Designing a nanobody against a sponge cupin protein

The target was the Cupin 2 conserved barrel domain-containing protein from Amphimedon queenslandica.

Target sequence: MASNLEVGEKIESFFTITRIYSSQDGESHFGTVKIKMKGKGDIGSISDIIPSTGLMFRETPSSYNYSWHTAPRRQFIVNLDASVQVTVSSGEKRILKEGEVFFVEDTTGKGHFSESVDGKVRRSVFLPVPDDYKLPTDC

Starting nanobody, numbered sequentially rather than by an antibody scheme: QVQLVESGGGLVQAGGSLRLSCAASGFTFSSYNMAWYRQAPGKEREWVAAIEARRGITKYADSVKGRFTISRDNAKNTVYLQMNSLKPEDTAVYYCYVNVFPVYWGQGTQVTVSA

The predicted pose of the binder on its target:
């Protein structure tokens, strides 16, 4: 029983990343995005194209804002060379490591708190998504 | 260059109403979510309400849900907070907020609710 696969394609795995989002009451939460990975034989696997409205490069000083803030827009973020600790409104914390991809969409509500754990300037890439993009979430 | 200017605060008896305004300039107002926060004496600043730019979805802290209404007028670059059924615990300085990368805060407007 094939679903959305072309002849010879199969879903080999999921590329799983951390999600930060807001519920209707304004609380922020961690969640999961599972991106389907299609097998391509000896060259590995690849996802479908994910639309983006652009690309931004960011340098965040180690003393970056400790106050709570919302995401400015729905976007993927790629940490390049440093970690960040993120706290959501419940007080739950996660360290998002160098090289990690995560998705932020807590654009309203209480937001999240970010702080450096490496004591250095953090370089990252922001990739906003179109307003109508449907995120494959874990619940 | 970005400015947020709150107004409409004052002294009111418990059970009364106030409407706060926040005039915004220096950015494309219609493209950004807006929020209200407040800070009572001796306490940390806390989120009160938010309104989305595109979808108009509103969200509220539990302590104000059903009593406060956030709205916006994109033609006037203004966000509002209608505060009804005020309680003494609503006494605080109220701040307008936007994240246009970076975050900007207004100077605040005092709301005092007497018993």
């Amino acid at each position: 029983m094939a679903s959305n696969l072309e002849v010879g394609e199969k879903i080999e795995s999921f590329f799983t990343i951390t999600r930060i989002y807001s519920s209707q009451d304004g609380e922020s939460h961690f969640g999961t995005v599972k991106i389907k990975m299609k097998g391509k034989g000896d060259i590995g696997s690849i996802s479908d194209i994910i639309p983006s409205t652009g690309l931004m490069f960011r340098e965040t000083p180690s003393s970056y804002n400790y106050s709570w803030h919302t995401a400015p827009r729905r976007q993927f973020i790629v940490n390049l060379d440093a970690s960040v600790q993120v706290t959501v409104s419940s007080g739950e914390k996660r360290i998002l490591k160098e090289g990690e991809v995560f998705f932020v969409e807590d654009t309203t509500g209480k937001g999240h708190f970010s702080e450096s754990v490496d004591g250095k300037v953090r370089r990252s890439v922001f990739l906003p998504v179109p307003d109508d993009y449907k995120l494959p979430t874990d619940c | 260059q970005v400015q947020l200017v709150e107004s409409g605060g004052g002294l009111v008896q418990a059970g009364g109403s106030l409407r706060l305004s926040c005039a915004a300039s220096g950015f494309t107002f219609s493209s950004y979510n807006m929020a209200w926060y407040r800070q009572a004496p001796g306490k940390e600043r806390e989120w009160v309400a938010a309104i989305e730019a595109r979808r108009g979805i509103t969200k509220y802290a539990d302590s104000v849900k059903g009593r406060f209404t956030i709205s916006r007028d994109n033609a006037k670059n203004t966000v509002y907070l209608q505060m009804n059924s005020l309680k003494p615990e609503d006494t605080a300085v109220y701040y307008c907020y936007v994240n246009v990368f970076p975050v900007y805060w207004g100077q605040g407007t005092q709301v005092t609710v007497s018993a």

Every structure and every judgment about binding here came from computation, not from experiment.

Step 1. We begin with two mutations in the nanobody, isoleucine 51 to asparagine and tyrosine 97 to valine, which together ranked far worse than the starting design, our first parent. Ile51, in CDR2, had only grazed the target's Thr108. Tyr97, in CDR3, had hydrogen-bonded to the target's Thr70, including its backbone, and valine has neither the reach nor the hydroxyl for that. The variant could not be placed reliably on the target, so those bonds were only one possible explanation. The parent stayed.

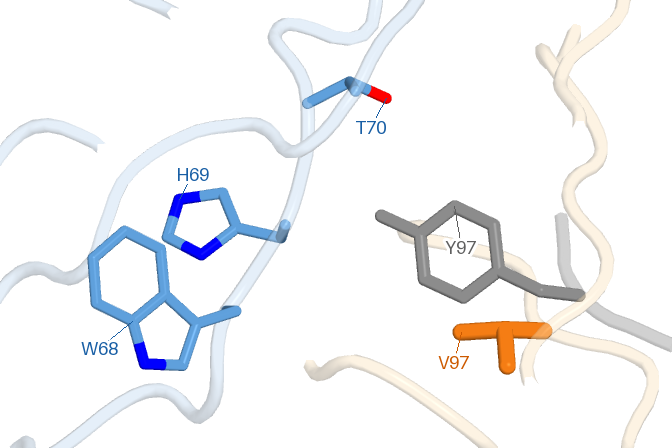
Tyrosine 97 to valine beside the target's Trp68, His69 and Thr70, with the old side chain gray, the new one orange and target residues blue. Dashes in these pictures mark polar contacts in a single prediction; only those that persist from model to model count as bonds in the text.

Step 2. Glutamate 52 to aspartate, with proline 102 to leucine, was predicted to be severely damaging and was dropped. The nanobody's Glu52 had rested against the target's Thr108, while Pro102, in CDR3, had no lasting contact. Again, no dependable complex emerged. Shortening the acid might have cost packing, or removing the proline might have loosened the loop, but the pair could not separate these possibilities.

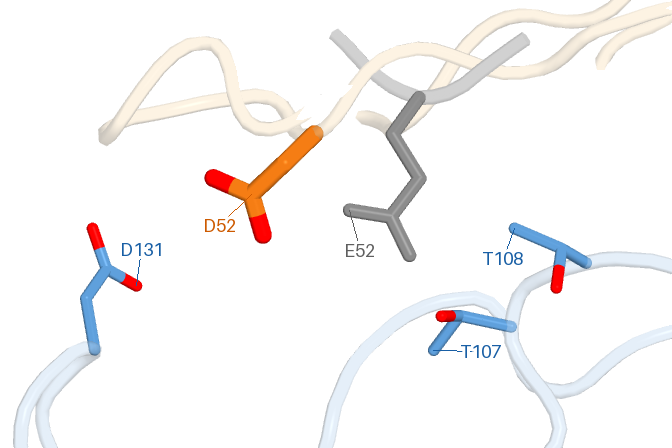
Glutamate 52 to aspartate, with the target's Thr107, Thr108 and Asp131.

Step 3. Lysine 59 to leucine and phenylalanine 101 to glutamine were predicted to be tolerated, ranking about level with the parent. In CDR2, leucine kept the lysine's packing against the target's Gln24 and Thr108, but lost its hydrogen bonds to Thr108 and the Ser23 backbone. In CDR3, Phe101 had leaned on the target's Arg58, whereas glutamine lay against Pro72 and hydrogen-bonded to Arg73. A loss and a gain may have cancelled, and neither mutation was kept.

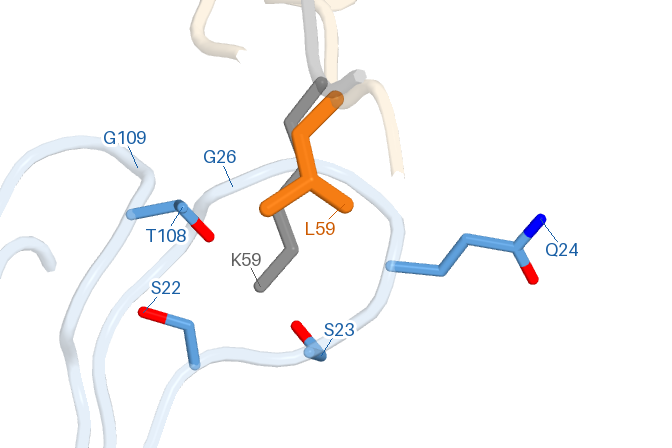
Lysine 59 to leucine, with the target's Ser22, Ser23, Gln24, Gly26, Thr108 and Gly109.

Step 4. Valine 100 to serine, on its own, ranked better and gave us a new parent. Neither side chain at this CDR3 position made a consistent contact with the target. The difference appeared next door, where the nanobody's Asn99 now packed against the target's Pro72. The effect was presumably indirect: replacing a branched side chain with a small polar one may have let the loop settle differently.

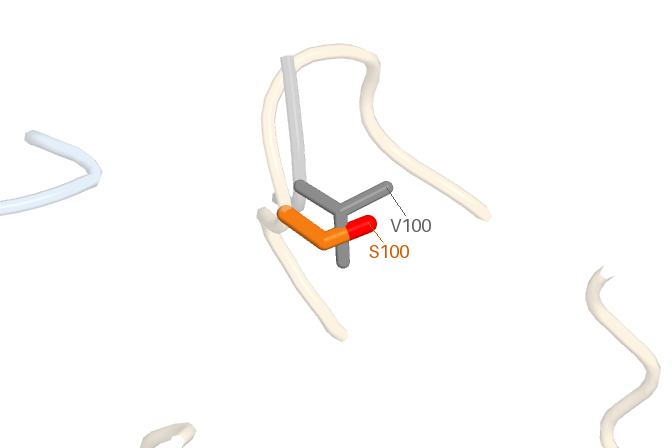
Valine 100 to serine, with no target residue near enough to be drawn.

Step 5. Next came arginine 54 to lysine and asparagine 99 to phenylalanine, and this variant ranked far below the parent. Arg54, in CDR2, had formed a salt bridge with the target's Asp131, and Asn99 had hydrogen-bonded to the target's Thr70 backbone beside Pro72. No trustworthy pose was found for the variant. Lysine preserves the positive charge, whereas phenylalanine puts a bulky ring in place of a small amide, so the latter seemed the likelier cause. Both were discarded.

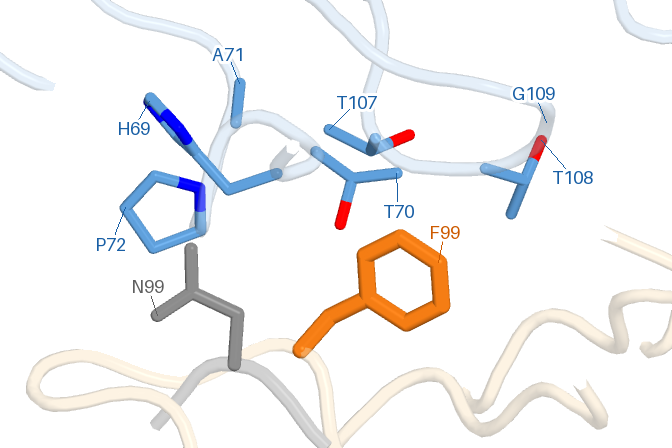
Asparagine 99 to phenylalanine, with the variant laid onto the parent's pose near the target's His69 to Pro72 and Thr107 to Gly109.

Step 6. Valine 103 to proline was predicted to be damaging, so the valine remained. This CDR3 residue had used its backbone to hydrogen-bond with the target's Tyr66, and proline merely packed against that tyrosine. Proline has no backbone NH to donate and restricts the shape of a loop, and either property could have cost the bond.

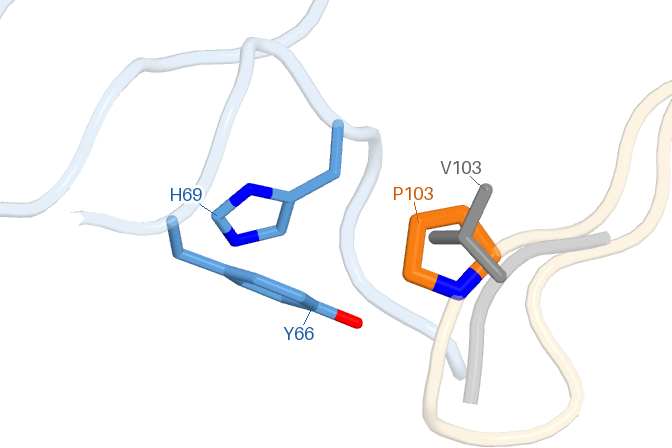
Valine 103 to proline, with the target's Tyr66 and His69.

Step 7. Glutamate 52 to aspartate returned, this time alone, and ranked worse than the parent. Glu52 had only brushed the target's Thr107 and Thr108. The aspartate sat close to the target's Asp131, bringing two negative charges together, and the nanobody's Asn99 lost its packing on Pro72. Repulsion and that lost contact plausibly both contributed, and we kept the glutamate.

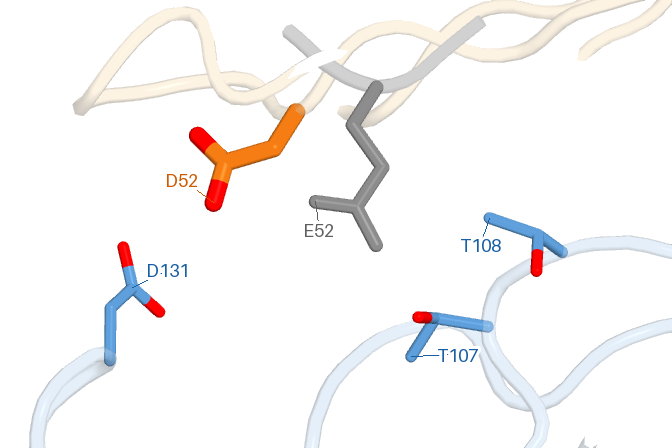
Glutamate 52 to aspartate, shown near the target's Thr107, Thr108 and Asp131.

Step 8. Alanine 50 to serine, together with phenylalanine 101 to glutamate, was predicted to be advantageous, and both passed into the parent. In CDR2, serine preserved the alanine's packing on the target's Thr108 and added a hydrogen bond to the Gly109 backbone. Glu101 gave up the phenylalanine's contact with the target's Arg58, lay against Pro72 and formed a salt bridge with Arg73. An acid is a natural partner for a surface bearing two arginines, but the credit belonged to the pair of mutations.

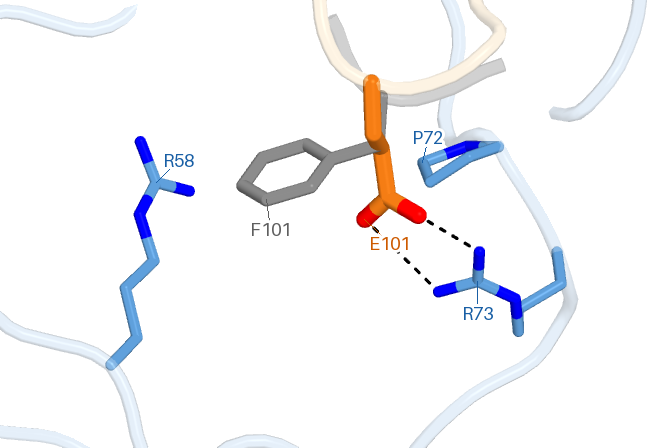
Phenylalanine 101 to glutamate, with the target's Arg58, Pro72 and Arg73.

Step 9. With threonine 58 to aspartate and asparagine 99 to serine, the design ranked much worse and was set aside. The nanobody's Thr58, in CDR2, had made a backbone hydrogen bond to the target's Gln24, which aspartate hardly reached. Ser99 kept the bond to the target's Thr70 backbone and even added another to that residue. Meanwhile, the nanobody's Glu101 switched its salt bridge from Arg73 to Arg58. The loss at Gln24 or the rearrangement in CDR3 could have been responsible; an extra hydrogen bond did not guarantee a better design.

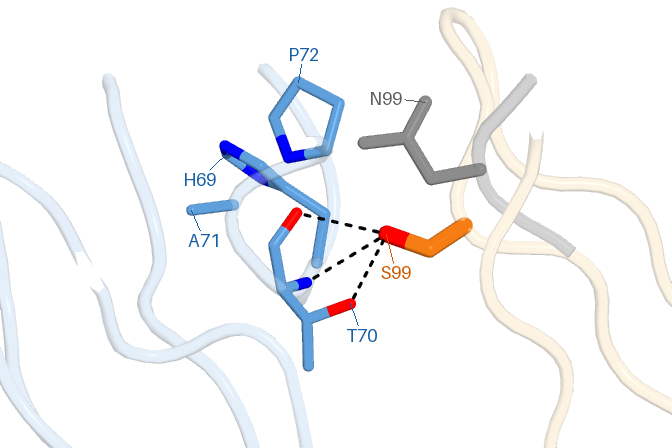
Asparagine 99 to serine, with the target's His69, Thr70, Ala71 and Pro72.

Step 10. Tyrosine 97 to asparagine was predicted to be highly damaging, leaving the parent in place. Both hydrogen bonds to the target's Thr70 disappeared, and asparagine found no stable contact instead. Because this mutation came alone, it showed how much depended on Tyr97. Being polar was apparently not enough, and the ring was probably needed to hold the hydroxyl out where Thr70 could meet it.

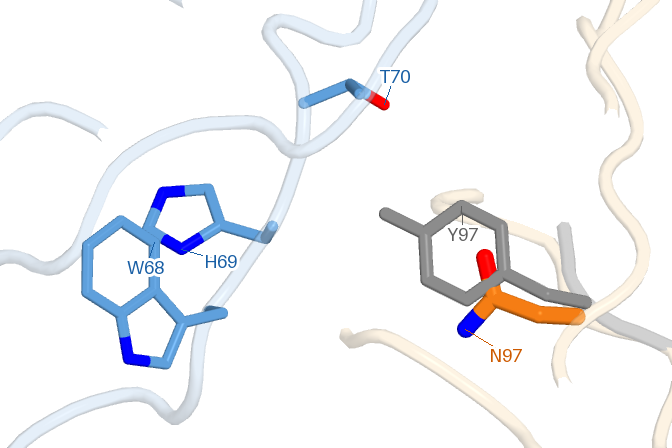
Tyrosine 97 to asparagine, with the target's Trp68, His69 and Thr70.

Step 11. Asparagine 33 to leucine, with serine 50 to alanine, left the ranking essentially unchanged, and neither was adopted. Asn33, in CDR1, had hydrogen-bonded to the target's Thr107 backbone and packed on Thr108; leucine simply rested on Thr107. Ala50 lost the bond to the target's Gly109 and scarcely met Thr108. The nanobody also shifted. Its framework Trp47 left the target's Asp25, Gly26 and Lys110 for Thr108, its Arg55 reached Asp132, and its Glu52 drew near the like-charged Asp131. The new packing may have compensated for the missing hydrogen bonds.

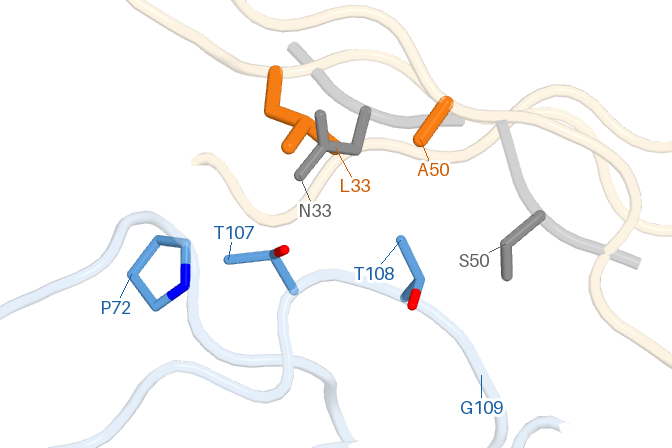
Asparagine 33 to leucine and serine 50 to alanine, with the target's Pro72, Thr107, Thr108 and Gly109.

Step 12. Serine 50 to threonine and tyrosine 97 to leucine ranked far worse, and we carried neither forward. Ser50 had contacted the target's Thr108 and Gly109, and Tyr97 had bonded to Thr70, but the variant had no reliable pose to compare. Threonine retains a hydroxyl and leucine offers none. Given step 10, losing the tyrosine was probably explanation enough, so we learned little about threonine at position 50.

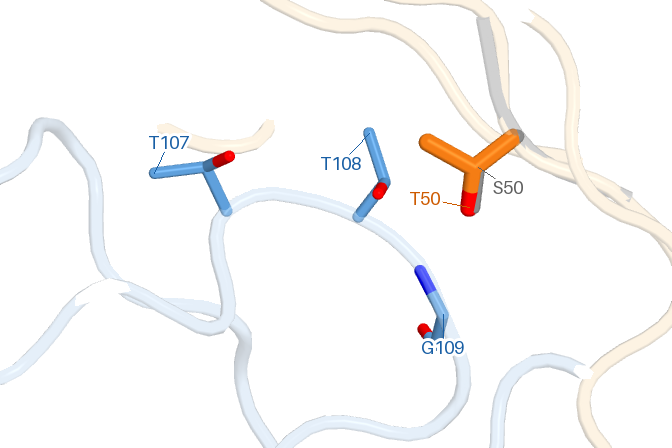
Serine 50 to threonine, with the variant laid onto the parent's pose beside the target's Thr107, Thr108 and Gly109.

Step 13. The single mutation asparagine 99 to aspartate was predicted to be very damaging and was rejected. The hydrogen bond to the target's Thr70 backbone vanished, leaving only glancing contact with His69, Thr70 and Pro72. Elsewhere, the nanobody's Val103 came off the target's Tyr66, and its Arg55 approached another positive charge, the target's Arg74. Aspartate has nearly the shape of asparagine but cannot donate a side-chain hydrogen bond. That suggested a need for a neutral donor here, although the serine variant of step 9 had offered one and still fared badly.

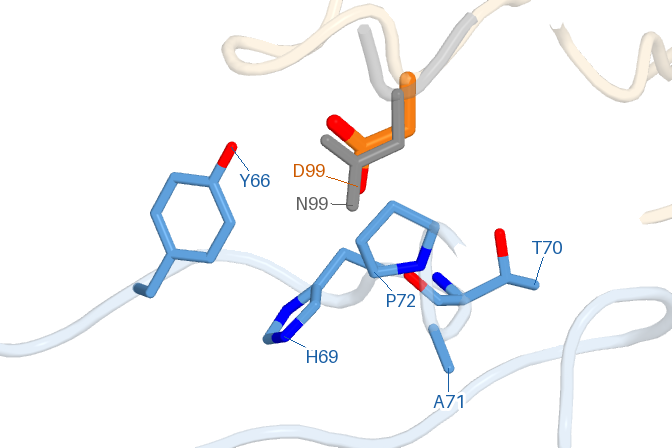
Asparagine 99 to aspartate, with the target's Tyr66 and His69 to Pro72.

Step 14. Serine 50 to leucine, combined with arginine 54 to serine, ranked better and became the parent. Leu50 packed on the target's Thr108 without the bond to Gly109, and Ser54 replaced the salt bridge to the target's Asp131 with a hydrogen bond. The pose moved as well. The nanobody's Asn33 traded the Thr107 backbone for that of Pro72, its Trp47 left Asp25 and Gly26 for Thr108, and its Glu52 came close to Asp131. Snugger nonpolar packing around Thr108 may have outweighed that charge penalty, but neither mutation was tested alone.

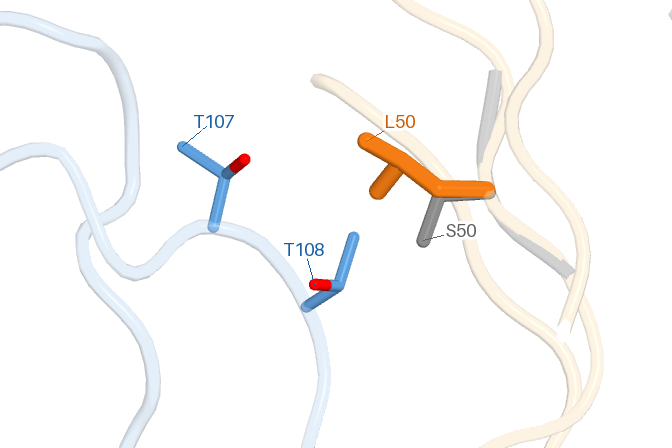
Serine 50 to leucine, with the old nanobody laid onto the new pose beside the target's Thr107 and Thr108.

Step 15. Tyrosine 32 to lysine, with leucine 50 to serine, was predicted to be tolerated but brought no gain, so the parent stood. In CDR1, Tyr32 had lightly touched the target's Arg73, and lysine put a like charge beside it. Ser50 packed on the target's Thr108 and restored the Gly109 backbone bond. The pose shifted again: the nanobody's Asn33 returned from Pro72 to Thr107 and Thr108, its Tyr37 lost a bond to Gly109, and its Trp47 came off Thr108. The two arrangements seemed comparable, so leucine did not appear essential.

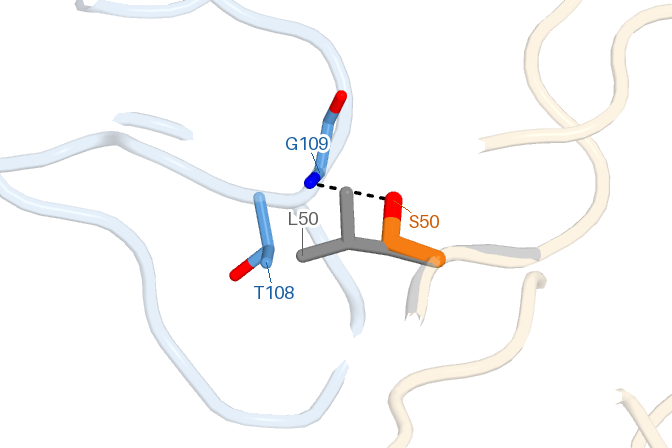
Leucine 50 to serine, with the old nanobody laid onto the new pose beside the target's Thr108 and Gly109.

The best design overall came from step 14. It carried Leu50, Ser54, Ser100 and Glu101, ranked far better than the starting nanobody, and had a confidently predicted interface.

Final sequence: QVQLVESGGGLVQAGGSLRLSCAASGFTFSSYNMAWYRQAPGKEREWVALIEASRGITKYADSVKGRFTISRDNAKNTVYLQMNSLKPEDTAVYYCYVNSEPVYWGQGTQVTVSA

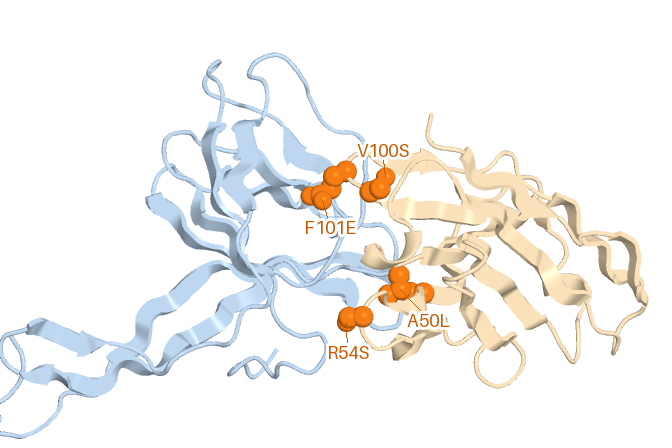
The whole final complex, with the target pale blue, the nanobody pale orange and the side chains that differ from the start as orange spheres.

So what did this target want from a binder? Above all, the predictions favored hydrogen bonds to its Thr70 loop, from a long tyrosine at nanobody position 97 and a neutral asparagine at 99. Every variant that replaced either ranked far worse. Nearby, they favored serine over valine at 100, and the best design placed an acid at 101 against the target's Pro72 and Arg73, with Asn33 bonding to the Pro72 backbone.

A second patch centered on the target's Thr108 and Gly109, which were met by the nanobody's Tyr37, Trp47, Lys59 and position 50, where either leucine or serine could serve. At the edges, the nanobody's Ser54 and Arg55 supplied a hydrogen bond and a salt bridge to the target's Asp131 and Asp132, while its Tyr60 backbone and Asp62 bonded to Gln24.

The predictions argued against shortening Tyr97, putting a negative charge at 99, placing proline at 103, or using aspartate at 52 beside the target's Asp131, where even the retained glutamate left like charges close together.